A phenylalanine stood out at this site: it projected from a target strand held between two strands of the starting binder, and hydrophobic binder side chains closed around its ring. The target was an MD-2-related lipid-recognition domain-containing protein from Cinara cedri, and the binder was a 94-residue minibinder. All structures and outcomes described here were computed, and no affinity was measured.

Target sequence: MAENPLKKKIHFYLQRSRRSVDSVSSNLQLDLWMYVEDGGTSHHPPLGPYIPKLEAIRPIQNTANHSVALNIYLSRKSLNITYIMGNITLKTQFDDTFWVDYNMASRSSMGGWKDNAYFLKCFNACSTARSLMGNMWNSLTKAFNATNKCPVPAGTYISSGMNIYDVGDNNFPKTFFYGRYKVTVKVLNKNNDYVGGFISFMNILRPWETDT

Starting binder: SAKDIYWLPVWDENGNPLGLSKIESPLSPVQVLINAIKALANKDDSAGVNIELPEDYRKRLKAVVDNAPKQPERIKLYTDPDDPDAAYAEIDLD

Modelled complex:
Amino acid sequence: MAENPLKKKIHFYLQRSRRSVDSVSSNLQLDLWMYVEDGGTSHHPPLGPYIPKLEAIRPIQNTANHSVALNIYLSRKSLNITYIMGNITLKTQFDDTFWVDYNMASRSSMGGWKDNAYFLKCFNACSTARSLMGNMWNSLTKAFNATNKCPVPAGTYISSGMNIYDVGDNNFPKTFFYGRYKVTVKVLNKNNDYVGGFISFMNILRPWETDT
Amino acid sequence: SAKDIYWLPVWDENGNPLGLSKIESPLSPVQVLINAIKALANKDDSAGVNIELPEDYRKRLKAVVDNAPKQPERIKLYTDPDDPDAAYAEIDLD
Repeated sequence: MAENPLKKKIHFYLQRSRRSVDSVSSNLQLDLWMYVEDGGTSHHPPLGPYIPKLEAIRPIQNTANHSVALNIYLSRKSLNITYIMGNITLKTQFDDTFWVDYNMASRSSMGGWKDNAYFLKCFNACSTARSLMGNMWNSLTKAFNATNKCPVPAGTYISSGMNIYDVGDNNFPKTFFYGRYKVTVKVLNKNNDYVGGFISFMNILRPWETDT
Repeated sequence: SAKDIYWLPVWDENGNPLGLSKIESPLSPVQVLINAIKALANKDDSAGVNIELPEDYRKRLKAVVDNAPKQPERIKLYTDPDDPDAAYAEIDLD
């Protein structure tokens, strides 16, 4: 098959997750969205609006002794009801002296995980989590019977069940690359010590397709 | 606060991801995008763009950005009046 060699390109798609109240026109399409999808035939999903599906949460084994002990998991009760259950033990208050590292591994077509597809470091862990999660932060802290303000005091917090489908506005990306991801979340203190974490499994779905 | 939260996914010509950053800025989407491109080209860690491009891509990007007045057609910036929260750039690196 003879074809034009692909020219080396780099694509940037900046998106604001938190809207200011300057929203005047919302009716014209961004034609370049559709252009980006023309090249997507490979192992890597195209970027676009998505439906996130949280498939599992597991604690990290053999890791943390641990100022932020996250013993959390998903408990499926029915087709549309899945709870975040477990407990969180904070040996010290959880505040903005911590940071969070995200390592997103993508699902390979060969059945394994390709580590470091994305790496993201978020400083000011408490304020950033509250800001990004938005309504989810309020639901999560309510389920754990914890304050929804930063800092979160030391203590052991036991989940009464946060329904993952009862989420509202948040500040996560509005578009992302489709596919399955293993997201390893690590909490670090100001001395760069690993003090807690969990692993989550996400499916980033196209809105026009059924999850299989 | 006066700062908005921005997300910047970046990918290559084959759709392969090259990075993802969270950026906080009071600036407009177009200005945030332009500043991010310059920061990545120059390895300017102080700009808050936390992406480490492959060095081949970074060097090519820097050459294009430095040469932009002479070869403006290599940088295509796009906005959509109906989506004031987004800005897109496509840059030819060859």

Each round mutated the parent, the best binder up to that point, and was compared with it.

## Round 1: W11F

W11F was predicted to be deleterious. In the binder's first strand, W11 had lain against target H11, Y13, L47 and F177. Phenylalanine kept the backbone pairing with H11 but exchanged L47 for P45, suggesting that the smaller ring covered this patch less well. The parent was retained.

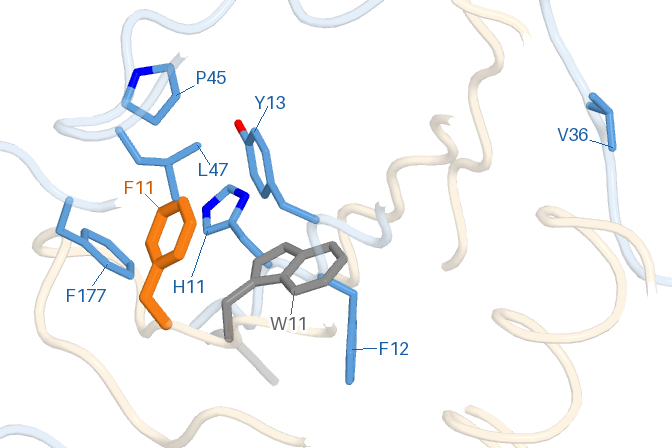
W11F beside target H11, Y13, P45, L47 and F177, with the old side chain gray, the new one orange and target residues blue. Each close-up shows one of several predicted models, with close polar atoms joined by dashes; a bond that most other predictions lack is treated as absent in the text.

## Round 2: P9F + T79K

With P9F + T79K, the modelled interaction got stronger. Binder P9, in the first strand, had touched target Y13, L47 and F177; phenylalanine also reached P173 and F176. Loop residue 79, previously without a stable contact, met target Y35 as lysine. An aromatic ring plausibly suited the hydrophobic cluster around position 9, although neither mutation was tested alone. Both were carried forward.

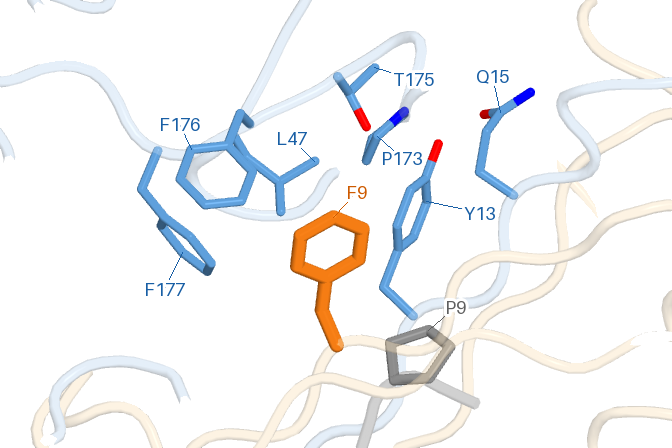
P9F with target Y13, L47, P173, F176 and F177.

## Round 3: L33F + A86V

L33F + A86V gave a predicted gain. In the binder's first helix, F33 kept leucine's contacts with target F12 and L14 and added Y13. V86, in the fourth strand, touched target Y13 as alanine had. Either larger side chain may have filled space along the target strand, and the pair entered the parent.

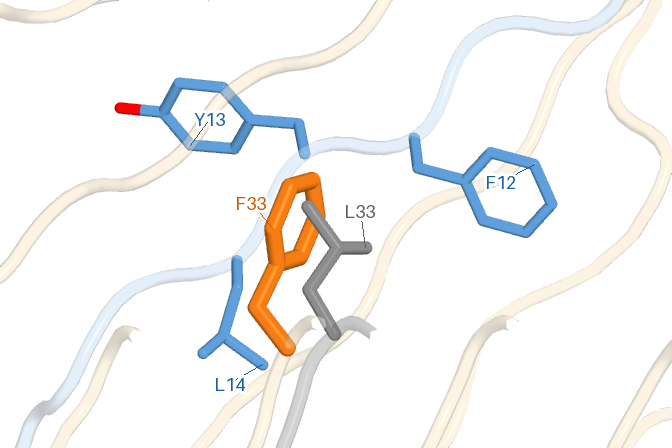
L33F with target F12, Y13 and L14.

## Round 4: A2G + L20F

A2G + L20F was predicted to be neutral. Binder position 2 only grazed the target in either form. In the second strand, L20 had rested on target Y118 and L120, whereas phenylalanine met M104, Y118 and F176. One set of hydrophobic contacts apparently substituted for another, and the parent stood.

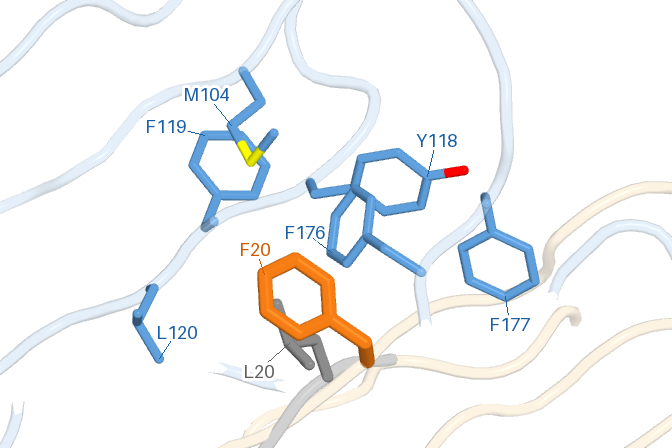
L20F with target M104, Y118, L120 and F176.

## Round 5: D4A + L77D

The D4A + L77D variant was predicted to bind worse. Alanine in the binder's first strand gave up a salt bridge to target R16 and a hydrogen bond to the S20 backbone. In the third strand, D77 lost leucine's backbone pairing with target E37 and G39, perhaps repelled by that acidic loop. Either loss could have mattered, and neither mutation was kept.

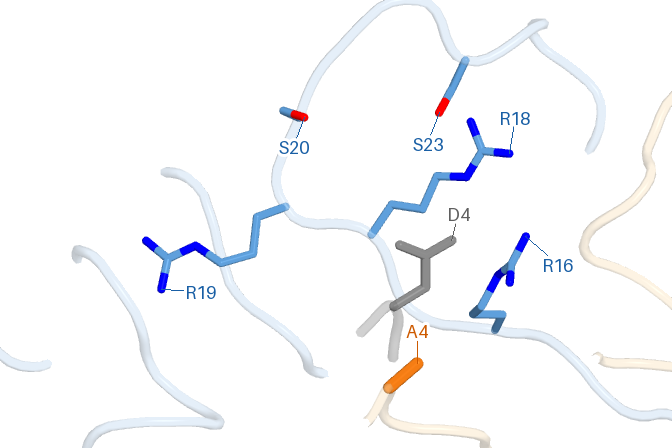
D4A with target R16, R18, R19 and S20.

## Round 6: L20Y

L20Y brought a large predicted loss and was discarded. Tyrosine touched target M104, L120 and F176 but no longer Y118. Since phenylalanine had been tolerated here alongside A2G, ring size seemed a less likely cause than a polar hydroxyl placed among hydrophobic neighbours.

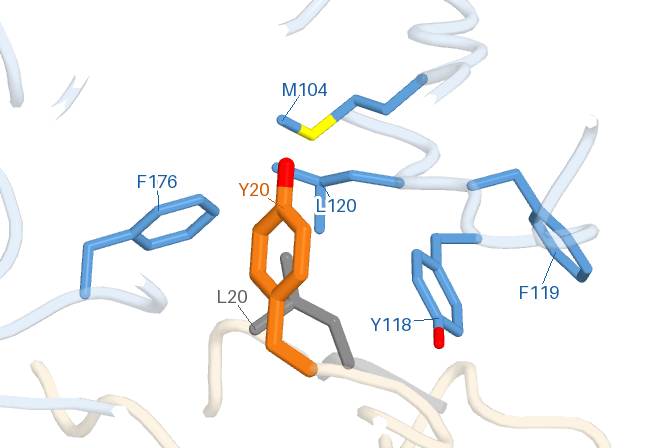
L20Y with target M104, Y118, L120 and F176.

## Round 7: W7F

The binder carrying W7F was predicted to bind more tightly. Tryptophan in the first strand had hydrogen-bonded to target S17 and the N171 backbone. Phenylalanine surrendered those bonds and the packing against Q15 and L120, but lay against S17 and kept L132, F172 and P173. The smaller ring may have fitted more easily, though the contacts alone did not explain the gain. This variant became the parent.

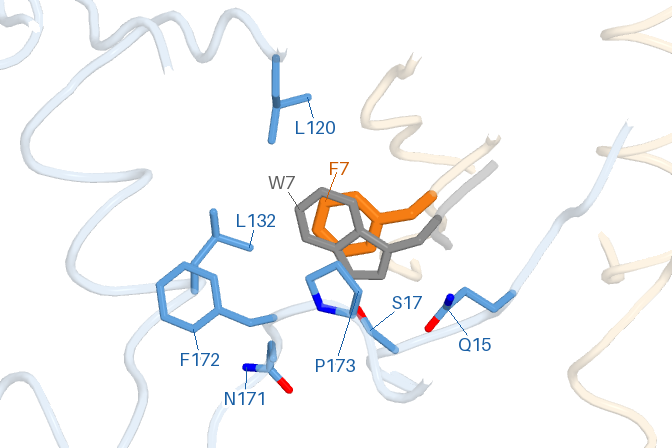
W7F with target Q15, S17, L120, L132, N171, F172 and P173.

## Round 8: I75W + V86F

I75W + V86F was predicted to bind far worse. Binder I75, in the third strand, had leaned on target W33, while tryptophan found no lasting partner. F86 kept target Y13 and added L32, yet binder K3 and D4 lost hydrogen bonds to the target. Bulk at either position may have disturbed the fit, and the pair was dropped.

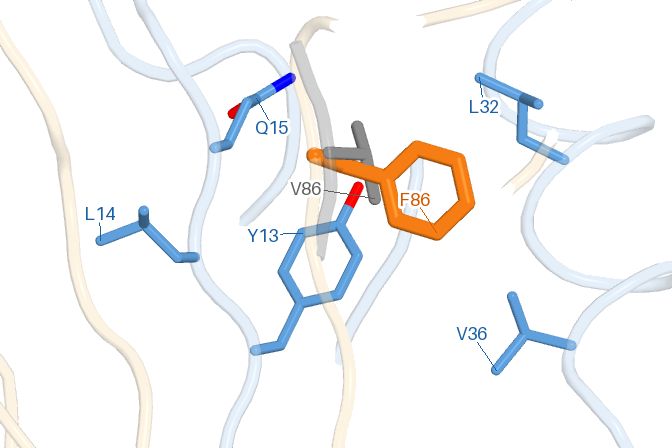
V86F with target Y13, L32 and V36, the old binder superimposed on the new pose.

## Round 9: I75Y

Under I75Y alone, the modelled interaction got much weaker. Tyrosine still touched target W33, but binder V65 no longer did. This small contact change hardly accounted for the loss, but together with the previous round it suggested that position 75 accommodated large rings poorly. Isoleucine was retained.

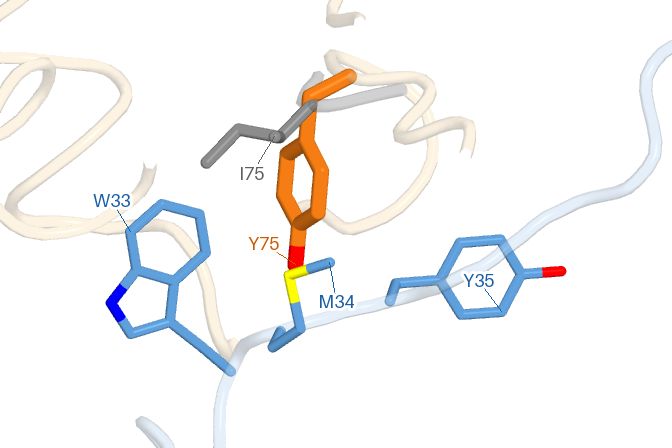
I75Y with target W33, M34 and Y35.

## Round 10: P17K

P17K led to a predicted loss. This binder loop proline had packed against target N116, A117 and Y118, with a backbone hydrogen bond to N116. Lysine kept only Y118 and reached F177. The rigid proline probably held the loop in place, and it stayed in the parent.

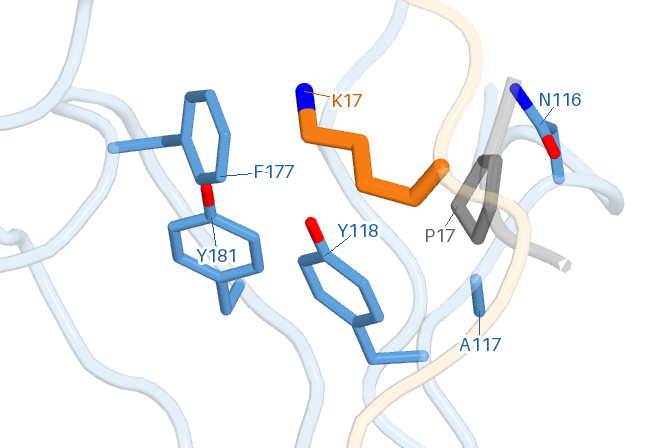
P17K with target N116, A117, Y118 and F177.

## Round 11: I37E

I37E left predicted binding about the same. Isoleucine in the binder's first helix had contacted target F12 and W33, whereas glutamate merely brushed F12. New backbone hydrogen bonds from binder P72 and I75 to target E37 may have compensated. The mutation was not adopted.

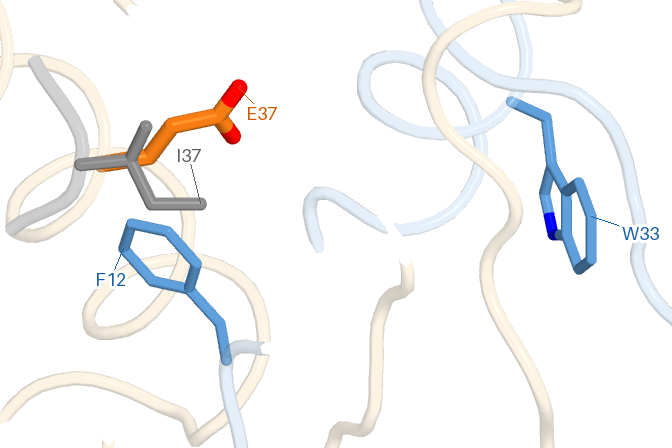
I37E with target F12 and W33.

## Round 12: K38Q + A89G

K38Q + A89G was predicted to bind more weakly. Q38, in the first helix, made firmer contact with target W33 than lysine had. G89 preserved the fourth strand's backbone pairing with target F12, but neighbouring binder Y88 and E90 lost packing against target H11 and K9, respectively. Glycine may have loosened the strand, though its effect was not isolated. Both mutations were set aside.

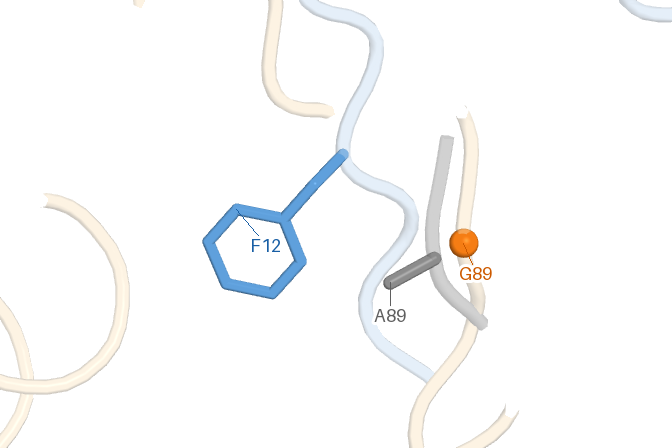
A89G with target F12.

## Round 13: I37V + A68Y

For I37V + A68Y, the prediction was essentially unchanged. Valine preserved the contacts with target F12 and W33. In the binder's second helix, A68 had scarcely reached W33, while tyrosine packed against it and target L32 and hydrogen-bonded to the M34 backbone. The extra contacts brought no net benefit, so the parent remained.

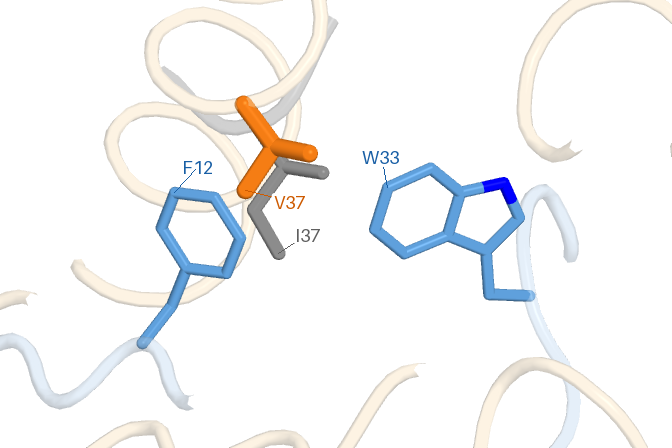
I37V with target F12 and W33.

## Round 14: I5P + I91V

I5P + I91V was predicted to be strongly deleterious. Proline in the first strand kept backbone pairing with target S17 but lost it with R18, along with packing against L132, and the pose shifted. V91, in the fourth strand, preserved isoleucine's contacts with target I10 and F12. Proline, which lacks an amide hydrogen, was the likelier cause, but was not tested separately. Neither mutation was retained.

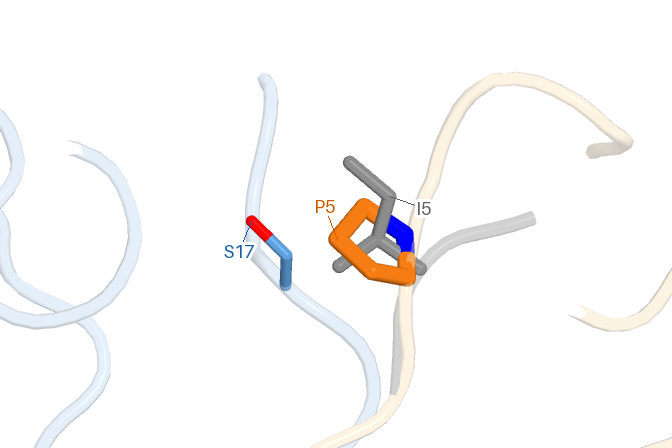
I5P with target S17, the old binder overlaid on the new pose.

## Round 15: W11V + K22V

The modelled interaction became far weaker with W11V + K22V, and the pair was rejected. V11 kept target H11 and F177 but lost Y13, P46 and L47. In the second strand, V22 touched target L120 where lysine had touched L132. Although both mutations may have contributed, the result agreed with round 1 in suggesting that position 11 needed a broad ring.

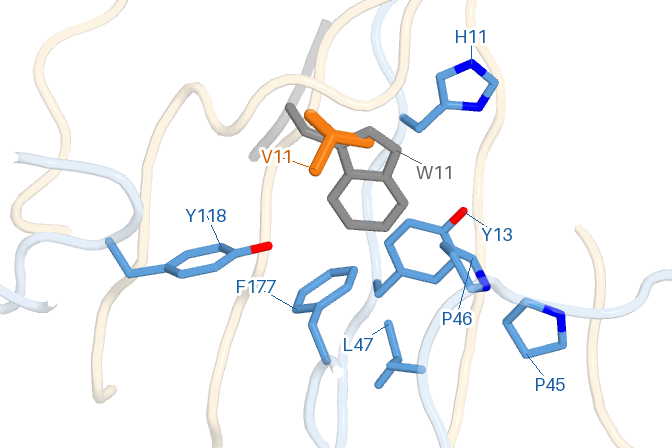
W11V with target H11, Y13, P46, L47 and F177.

## Round 16: D4H + D85E

D4H + D85E was predicted to bind worse. Histidine still hydrogen-bonded to target S20 but lost the salt bridge to R16. In a binder loop, E85 kept its own bridge to R16 but lost the one to R19 and the backbone pairing with R16. Both the charge and the short reach of aspartate may have suited this basic patch, and the parent kept both residues.

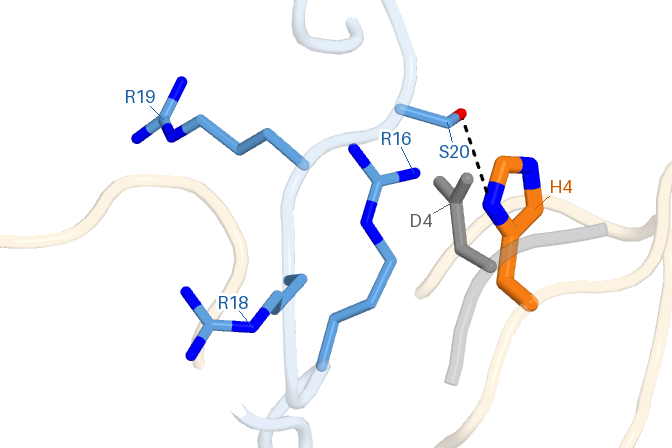
D4H with target R16, R18, R19 and S20.

## Round 17: A68E + D94G

A68E + D94G proved neutral in prediction and was not carried forward. E68 contacted target L32 where alanine had grazed W33. At the binder's C terminus, glycine replaced packing against target K7 with a backbone hydrogen bond to K8, while binder D56 lost its salt bridge to K8. These peripheral exchanges apparently balanced out.

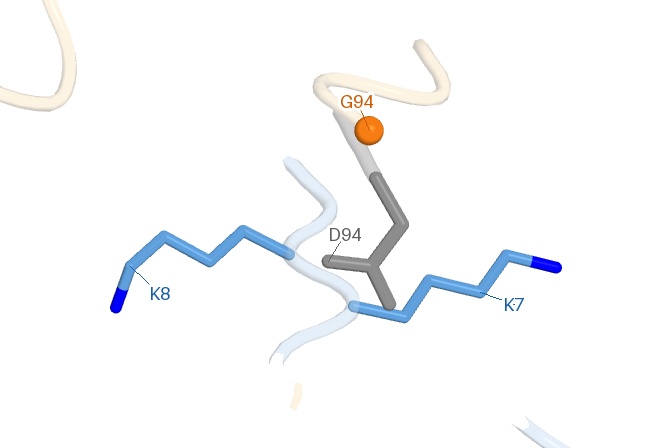
D94G with target K7 and K8.

## Round 18: L8Y + P17N

A large predicted loss followed L8Y + P17N. In the first strand, Y8 touched target F12 and L14, as leucine had. N17 hydrogen-bonded to the target A117 backbone but lost N116, and binder F9 and L20 both lost contact with target Y118. Crowding by tyrosine or a looser loop could have been responsible, and the parent was unchanged.

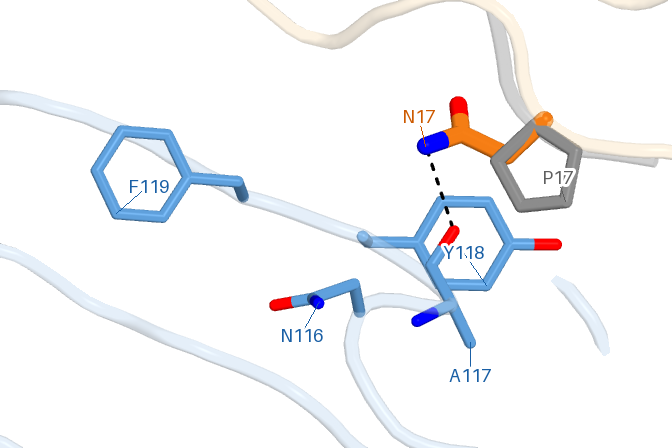
P17N with target N116, A117 and Y118.

## What the predictions favor

The best design came from round 7 and combined W7F, P9F, L33F, T79K and A86V. It was predicted to bind far better than the starting binder, with a confidently modelled interface.

Final binder: SAKDIYFLFVWDENGNPLGLSKIESPLSPVQVFINAIKALANKDDSAGVNIELPEDYRKRLKAVVDNAPKQPERIKLYKDPDDPDVAYAEIDLD

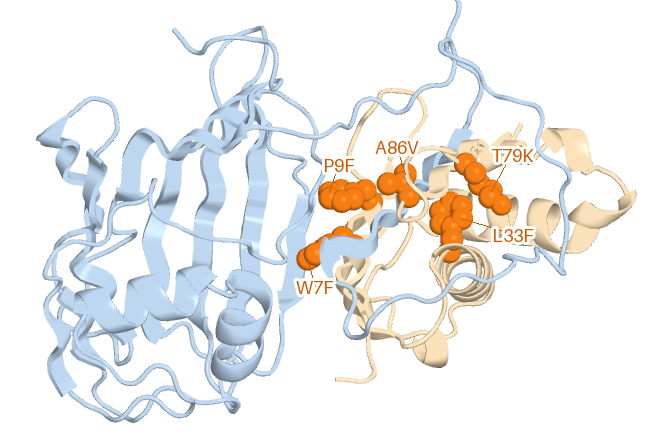
The final complex, with the target pale blue, the binder pale orange and side chains that differ from the start as orange spheres.

The predictions favor a binder whose strands pair along both sides of the target segment from K8 to R18, with hydrophobic residues such as binder L8, F33 and I91 around target F12. Aromatic side chains on the first strand carried much of the packing: phenylalanine at position 7 against target L132, F172 and P173, phenylalanine at 9 against L47, F176 and F177, and tryptophan at 11 over H11 and Y13. Binder aspartates 4 and 85 suited the basic patch around target R16, and proline 17 suited the surface from target N116 to Y118. Positions 37 and 68 were permissive.

The predictions argue against smaller residues at binder position 11, tyrosine at 20, large rings at 75 and replacement of proline 17. On the less certain evidence of paired mutations, they also discourage proline at 5, glycine at 89 and replacement of the two aspartates.